The target is an MD-2-related lipid-recognition domain-containing protein from Neoptera.

Target sequence: MSPINLLALVSFAVLLTATQATKVRKCSTFNGEIAADAISISACDGPPCKLRKKSEVLVNIKFTPETDIEKIVTTVNMKLLGIPFPFIGVDGTSACDKIFESDGKTKANCPLVKGKEYLYQNTFKVLEIYPNVKGVVHWGLHDPTTDKDASCFEILVRII

Starting binder: ETEDEFEENVKKIKELVKKNPKQAKRLYFWFKESIKYNKENPTPKSKELVKHLERILPAHKKFLEEEAKKQ

A model of the two together, with the target as the first chain:
């Protein structure tokens, strides 16, 4: 019996492992709940999340609005020197066309219904102009009409 | 932003320029692109951010130019 065949079977099983949720911290200003499996960041095995310049990062956010939502925008920044530096091309952009129903396949779009579970799914570029630093990233789904977040988390990030 | 917070941020930028001019230059361009982006894509907080960055930007540029002359 060849040990190579045994290793190949184990290798295939390991390659089929499920995607893991990312451990995050709720924003101090967010009063809602974030389920343990709500957040997934493709470039991140855990804090600090390593974001490689010139790469794209896939972000999934499961959330349930506590109010009806007409408009929703992302708020994505890193606080450096007391200044919230926006991730360009992401921060302040509409999230409405990135919202799916809980199946992850059916586009929901705005408006969003109170009490219904949705999935935000998007990719973000890590720009070459960003410095090689560590900092806390704020990641919010913000309703500009009510000035409240539908979800908001923070995570320590290292830009490499 | 108070005057004390502004002066503290300017001091931190000067120190970053001195210790790591390459990363300080990248941060300067992040300032510039953030101003441009927020003016073209306004958000509820964009006016405050633009004011803040525009106030800091001249000092940051000056420090980079001074550091470059030492090369």
């Amino acid at each position: 019996m060849s040990p190579i065949n045994l290793l190949a079977l184990v290798s295939f099983a390991v390659l089929l492992t499920a995607t893991q949720a990312t451990k995050v911290r709720k924003c101090s200003t967010f009063n809602g709940e974030i389920a343990a499996d709500a957040i997934s960041i493709s470039a991140c095995d855990g804090p600090p999340c390593k974001l490689r310049k010139k790469s794209e990062v896939l972000v999934n956010i499961k959330f349930t609005p506590e109010t009806d939502i007409e408009k929703i925008v992302t708020t994505v920044n890193m606080k450096l020197l007391g200044i919230p530096f926006p991730f360009i091309g992401v921060d302040g952009t509409s999230a409405c066309d990135k919202i799916f129903e809980s199946d992850g396949k059916t586009k929901a779009n705005c408006p969003l219904v109170k009490g219904k579970e949705y999935l935000y799914q998007n990719t973000f570029k890590v720009l070459e102009i960003y410095p090689n630093v560590k900092g806390v990233v704020h990641w919010g789904l913000h309703d500009p009409t009510t000035d409240k977040d539908a979800s908001c988390f923070e995570i320590l990030v290292r830009i490499i | 932003e108070t005057e004390d917070e502004f002066e503290e941020n300017v001091k931190k930028i000067k120190e970053l320029v001195k210790k790591n001019p390459k990363q300080a230059k990248r941060l300067y361009f992040w300032f510039k692109e953030s101003i441009k982006y927020n003016k073209e894509n306004p958000t509820p907080k964009s006016k405050e951010l633009v004011k803040h960055l525009e106030r800091i930007l001249p000092a940051h540029k000056k420090f980079l130019e001074e550091e470059a002359k030492k090369q």

All structures and binding outcomes described here are computed predictions, and none has been measured in an experiment.

## Trial 1: Positions 30 and 43

The binder takes arginine in place of Trp30 and glutamine in place of Thr43, and scores below the starting design. Trp30, on the binder's second helix, lies against the target's Phe85, Pro86, Tyr130 and Pro131 and hydrogen bonds to the backbone of Pro86. Thr43 sits in a binder loop with no lasting target contact.

The variant cannot be placed reliably on the target. Putting a charge among those rings is the likelier cause, though the two substitutions are not tested apart.

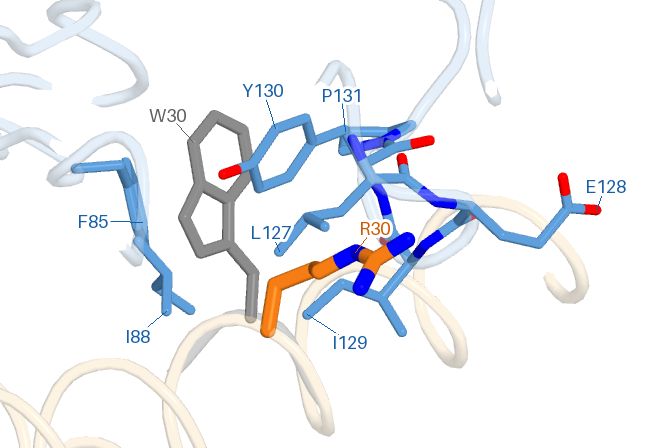
Arginine (orange) in place of Trp30 (gray), overlaid on the earlier pose, with target residues including Phe85, Tyr130 and Pro131 in blue. Only one of the repeated predictions is pictured each time, with dashes for its possible hydrogen bonds; the text goes by what most predictions agree on, which may be fewer bonds.

## Trial 2: Positions 29 and 31

With tryptophan in place of both Phe29 and Phe31, the binder scores about level with the start, which is retained. On the second helix, position 29 still only grazes the target's Ile129, and position 31 still rests on its Ile83 and Phe85. Binder Leu27 picks up a contact with target Pro131, but the larger rings find no new partners themselves.

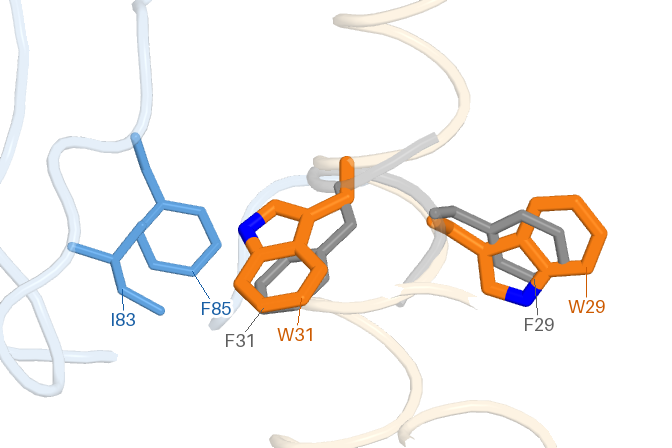
Tryptophan in place of Phe29 and Phe31, with the target's Ile83 and Phe85.

## Trial 3: Positions 23 and 34

Phenylalanine in place of Gln23, together with glutamate in place of Ser34, is expected to hurt. Both are on the second helix, where Gln23 meets the target's Pro131 and hydrogen bonds to its Asn132 backbone, and Ser34 sits against its Pro86.

No dependable binding arrangement emerges for the variant. A phenylalanine side chain cannot make glutamine's hydrogen bond, and glutamate brings bulk and charge up against a proline, so either could be responsible.

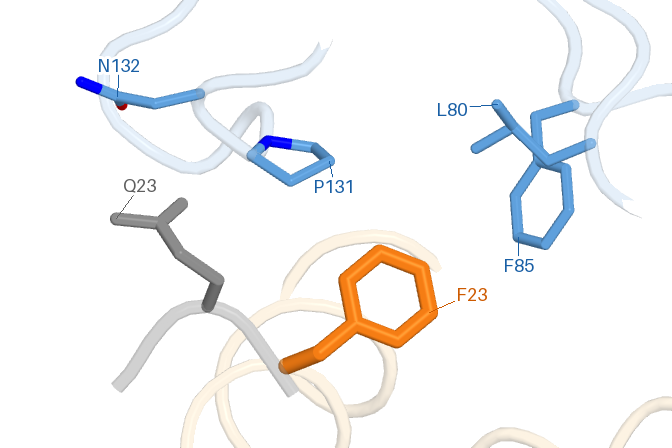
Phenylalanine in place of Gln23, with the target's Leu80, Phe85, Pro131 and Asn132.

## Trial 4: Positions 27 and 37

Putting tyrosine in place of Leu27 and isoleucine in place of Tyr37 is computed to be unfavorable. In the starting binder's second helix, Leu27 touches target Phe85, while Tyr37 lies along target Ile88 and Gly89 and hydrogen bonds to the Asp91 backbone.

The variant's position is too uncertain to read new contacts from it. Tyrosine may crowd the space that leucine fills, or isoleucine may lack the reach and hydroxyl group useful at position 37.

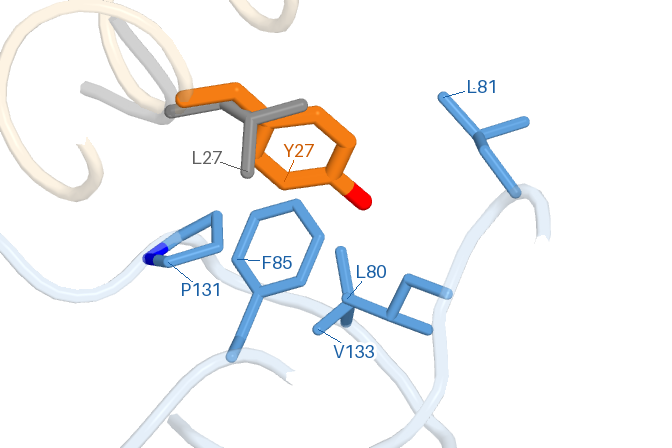
Tyrosine in place of Leu27, with target residues including Leu81, Phe85 and Pro131.

## Trial 5: Position 38

Tryptophan in place of Asn38 scores far above the starting design. The asparagine, on the second helix, only brushes the target's Pro86 and Asp91, whereas tryptophan settles against Pro86.

Aromatic faces pair well with proline rings, and the broad indole probably buries surface that a small amide leaves exposed. The gain belongs to this substitution alone, and the variant becomes the best design so far.

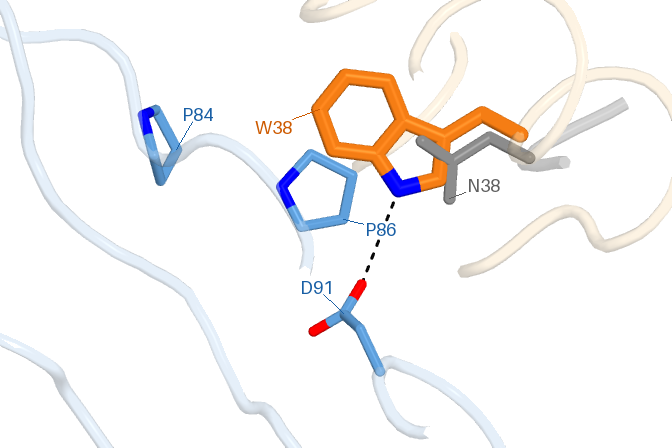
Tryptophan in place of Asn38, with the target's Pro84, Pro86 and Asp91.

## Trial 6: Position 53

On the third helix, arginine in place of Leu53 is expected to hurt. It keeps leucine's contact with target Ile83 and adds a hydrogen bond to the backbone of target Pro84. Among other shifts, binder Asn9 lets go of target Leu81, and binder Arg26 trades a hydrogen bond with target Asn132 for one with the Glu128 backbone.

The contacts give no clear cause. One possibility is that holding a long, charged side chain beside a nonpolar patch costs more than the new bond returns.

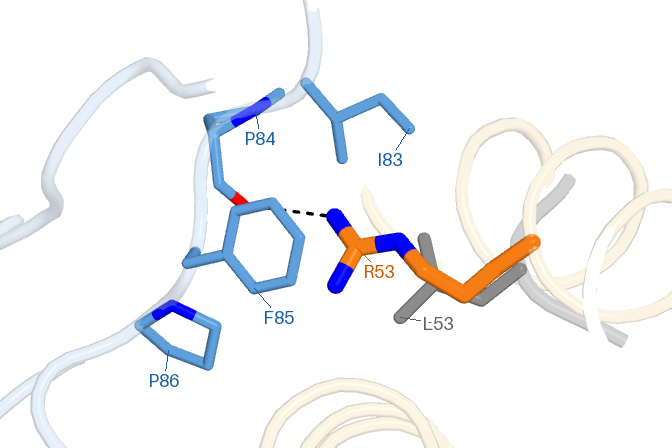
Arginine in place of Leu53, with target residues Ile83 through Pro86.

## Trial 7: Positions 12 and 31

A variant with tryptophan in place of Lys12 and leucine in place of Phe31 scores below the best design so far. Position 12, on the first helix, stays against target Leu81, and position 31 stays against target Phe85.

The cost may arise elsewhere. Despite some added packing, binder Tyr37 loses its contact with target Ile88 and its hydrogen bond to the Gly89 backbone, and binder Arg26 loses its bond to target Asn132.

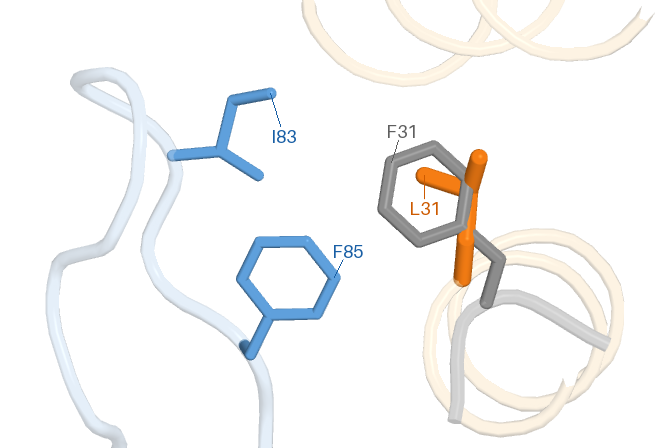
Leucine in place of Phe31, with the target's Ile83 and Phe85.

## Trial 8: Position 56

Tryptophan in place of Ile56 is computed to be roughly neutral and is not kept. From the third helix, the larger side chain leans on target Ile83, which isoleucine hardly reaches, and binder Tyr37 gains a hydrogen bond to target Asp91. Meanwhile, the binder's Asn9 and Ile13 come away from target Leu81, so gains and losses may cancel.

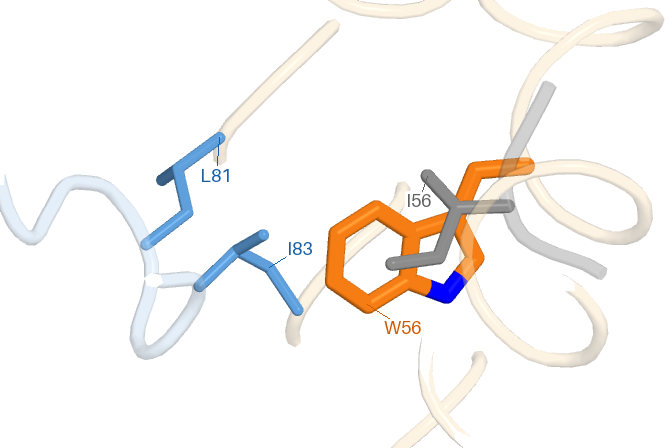
Tryptophan in place of Ile56, with the target's Leu81 and Ile83.

## Trial 9: Positions 5 and 30

Histidine in place of Glu5, paired with phenylalanine in place of Trp30, is computed to be unfavorable. Position 5, on the first helix, makes no consistent target contact with either residue. In the best design so far, Trp30 reaches the target's Met78, Leu80, Phe85, Tyr130 and Pro131.

Phenylalanine gains target Ile129 but gives up Met78, Tyr130 and the hydrogen bond to the Pro86 backbone, and the binder shifts on the target. A smaller ring with no hydrogen bond donor is the probable cause, although it is not tested alone.

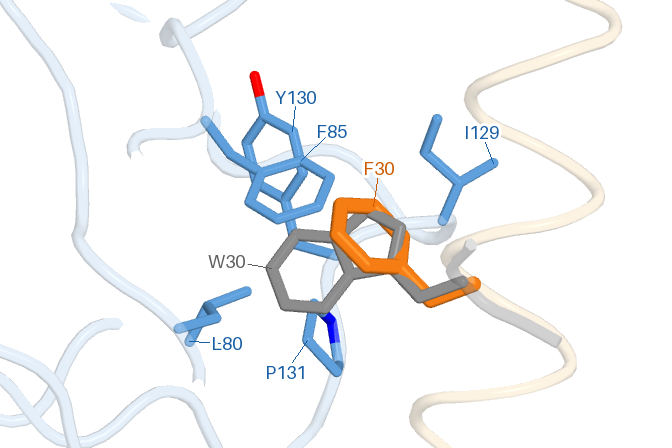
Phenylalanine in place of Trp30, with the old binder overlaid on the new pose beside target residues including Leu80, Phe85 and Pro131.

## Trial 10: Position 30

Tyrosine in place of Trp30 scores about the same as the best design so far, so tryptophan stays. Tyrosine preserves the contacts with the target's Phe85, Tyr130 and Pro131, along with the hydrogen bond to its Pro86 backbone. It exchanges target Met78 and Leu80 for Ile88 and Ile129, and also bonds to the Ile88 backbone.

Set beside the arginine and phenylalanine variants, this suggests that the site prefers an aromatic ring that can also donate a hydrogen bond.

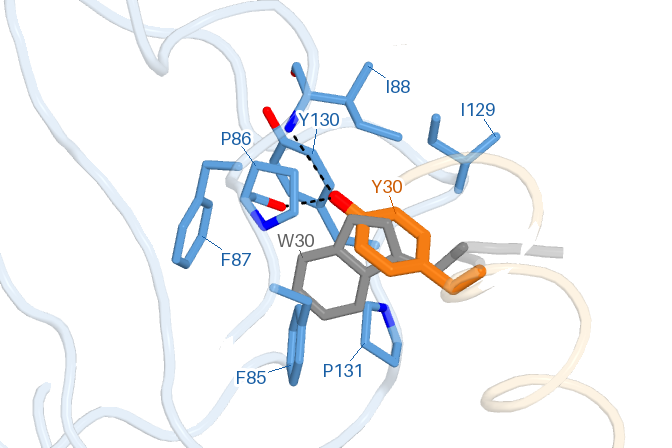
Tyrosine in place of Trp30, with target residues including Phe85, Pro86, Ile88 and Tyr130.

## Trial 11: Positions 53 and 56

Histidine in place of Leu53 and leucine in place of Ile56 are together expected to help, and both are carried forward. His53 holds on to target Ile83, adds packing against Pro84 and hydrogen bonds to that proline's backbone. Leu56, like the isoleucine before it, only skims Ile83. Binder Asn9 moves from target Leu81 to Ile83, and binder Ile13 loosens from Leu81.

Histidine may suit this site because it offers the backbone bond that arginine makes, but from a compact, mostly uncharged ring. A contribution from Leu56 cannot be excluded.

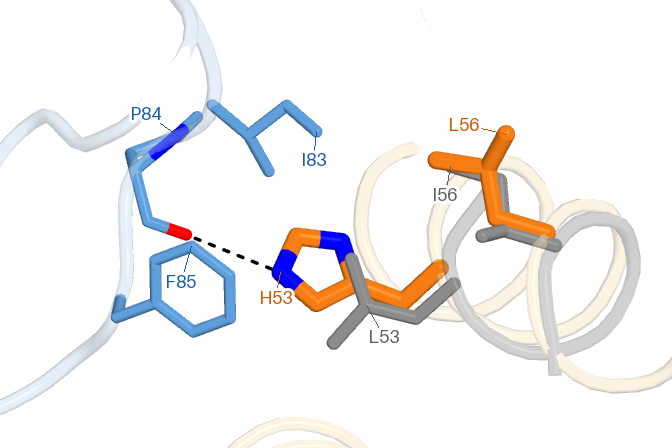
Histidine in place of Leu53 and leucine in place of Ile56, with the target's Ile83, Pro84 and Phe85.

## Trial 12: Position 53

With asparagine in place of His53, the binder scores below the best design so far. Asparagine touches target Ile83 but loses both the packing and the hydrogen bond at Pro84. The binder's Asn9 and Ile13 return to target Leu81, while its Tyr37 loses the bond to the target's Gly89 backbone.

Because Leu56 is unchanged, this comparison shows that histidine itself matters to the prediction, plausibly through its reach to Pro84.

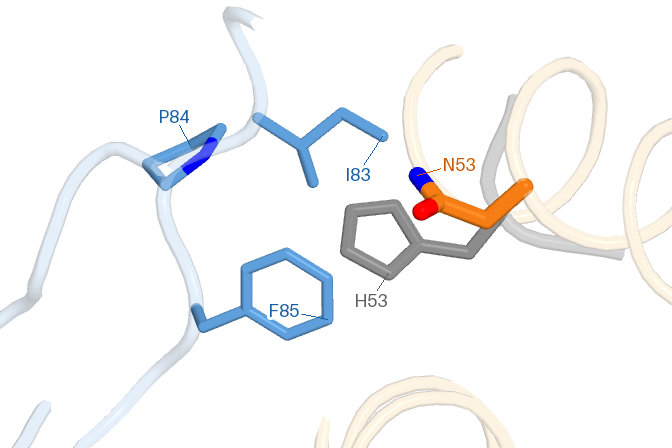
Asparagine in place of His53, with the target's Ile83, Pro84 and Phe85.

## Trial 13: Positions 23 and 37

The combination of histidine in place of Gln23 and glutamine in place of Tyr37 is computed to be strongly unfavorable. His23 has only a faint contact with target Pro131 and no hydrogen bond to the Asn132 backbone. Gln37 keeps tyrosine's bonds to the backbone of target Gly89 and Asp91, but no longer packs against those residues.

Either loss could account for the result, and preserving the hydrogen bonds at position 37 is not enough to rescue the pair.

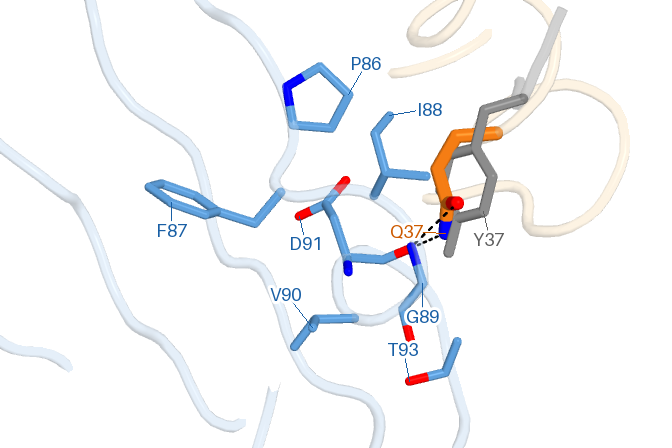
Glutamine in place of Tyr37, with target residues including Pro86, Ile88, Gly89 and Asp91.

## Trial 14: Positions 33 and 49

Arginine in place of Glu33, along with isoleucine in place of Leu49, is expected to hurt considerably. Position 33 on the second helix still meets target Ile129, and position 49 on the third remains at the fringe of target Pro84.

The contacts do not explain so large a drop. Reversing a charge could matter, as could placing a beta-branched residue in a helix, but both are conjecture.

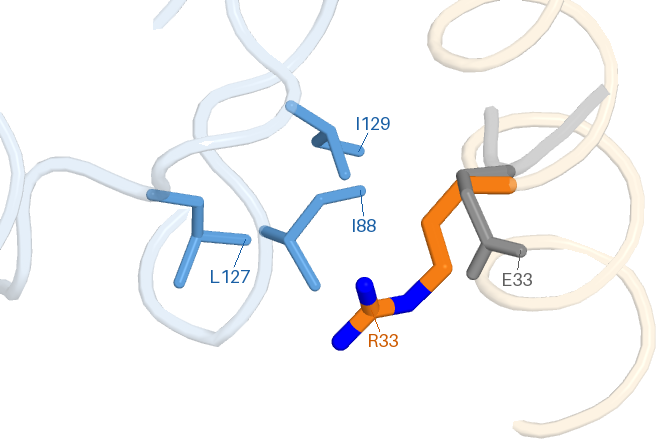
Arginine in place of Glu33, with the target's Ile88, Leu127 and Ile129.

## Trial 15: Positions 30 and 34

Phenylalanine in place of both Trp30 and Ser34 scores far below the best design so far. Both original residues engage target Pro86, Trp30 through its backbone hydrogen bond and Ser34 through close packing. The variant has no trustworthy placement on the target.

Phenylalanine removes the donor at position 30 and may be too bulky at position 34. Both trials that enlarge Ser34 leave the complex uncertain, which hints at a tight space, though each includes another substitution.

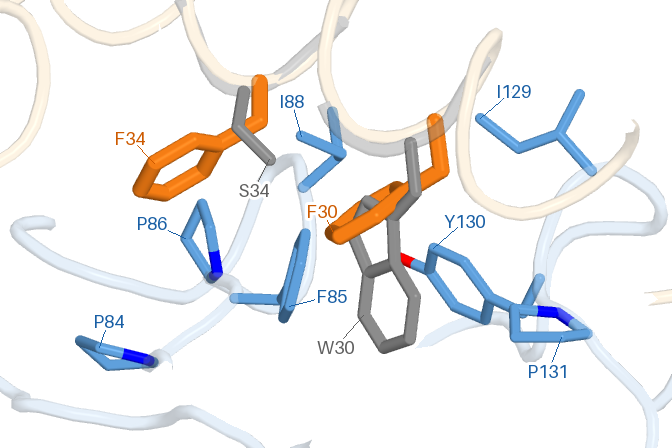
Phenylalanine in place of Trp30 and Ser34, overlaid on the earlier pose, with target residues including Phe85, Pro86 and Tyr130.

## Trial 16: Positions 13 and 38

Introducing valine in place of Ile13 and histidine in place of Trp38 is computed to be highly unfavorable. Position 13, on the first helix, scarcely meets target Leu81 in either form. His38 stays on target Pro86 and hydrogen bonds to Asp91, but neighboring binder Tyr37 loses its Pro86 contact and its bond to the target's Gly89 backbone.

Given the large effect of tryptophan in trial 5, the smaller ring at position 38 is the more likely cause.

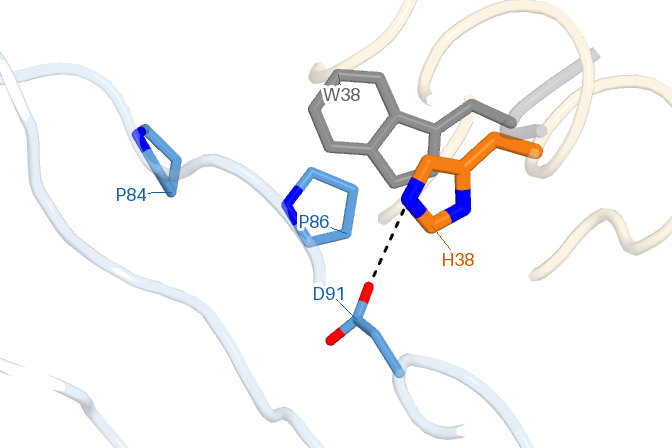
Histidine in place of Trp38, with the target's Pro84, Pro86 and Asp91.

## Trial 17: Positions 16 and 31

With phenylalanine in place of Leu16 and arginine in place of Phe31, the binder scores far above the best design so far, and both substitutions are kept. Leu16, on the first helix, has no stable target contact, whereas Phe16 reaches the target's Leu81 and Val133. Arg31 gives up target Ile83 but remains against Phe85. Binder Leu27 also gains target Leu81 and Pro131, and binder Trp30 adds packing on target Pro86.

Phenylalanine plausibly extends the buried nonpolar surface, while arginine can lie along an aromatic ring with its charge exposed to water. The trial does not separate their contributions.

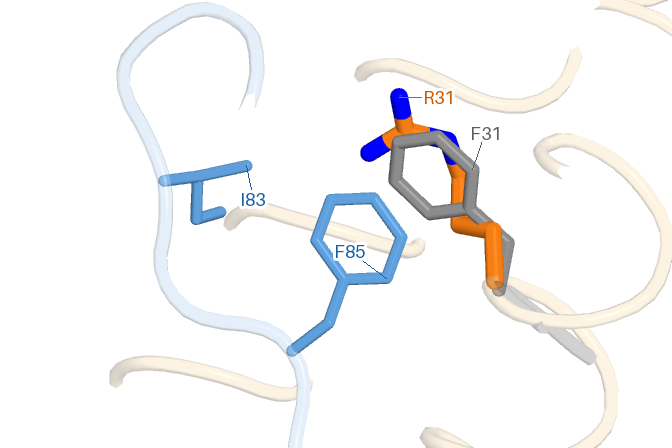
Arginine in place of Phe31, with the target's Ile83 and Phe85.

## What this target wants from a binder

The best design overall comes from trial 17. It scores far above the start, and its interface is predicted with confidence. It carries phenylalanine in place of Leu16, arginine in place of Phe31, tryptophan in place of Asn38, histidine in place of Leu53 and leucine in place of Ile56.

Final binder: ETEDEFEENVKKIKEFVKKNPKQAKRLYFWRKESIKYWKENPTPKSKELVKHHERLLPAHKKFLEEEAKKQ

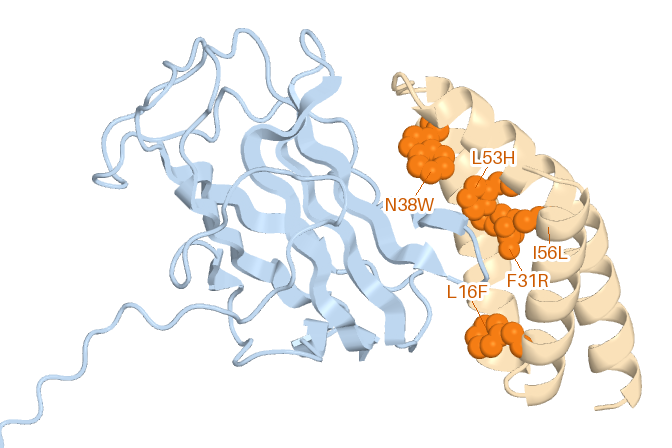
The whole final complex, with the target in pale blue, the binder in pale orange and the side chains that differ from the start as orange spheres.

The predictions favor a binder that covers the target's largely nonpolar stretch from Met78 to Gly89 and its loop around Pro131, while hydrogen bonding to exposed backbone. The binder's second helix carries most of this interface. It does best with an aromatic donor at position 30, either tryptophan or tyrosine, and with tryptophan at position 38 against target Pro86. The binder's Gln23, Leu27, Glu33, small Ser34 and Tyr37 look worth keeping, although each is changed only as part of a pair.

On the flanking helices, the predictions favor histidine at position 53, bonded to the target's Pro84 backbone, and phenylalanine at position 16, tested together with arginine at 31. They disfavor arginine or asparagine at 53, as well as variants that remove the ring or donor at 30, enlarge 34 or shrink 38. Extra bulk at 29, 31 or 56 brings no clear predicted benefit, and an added hydrogen bond does not by itself guarantee a better design.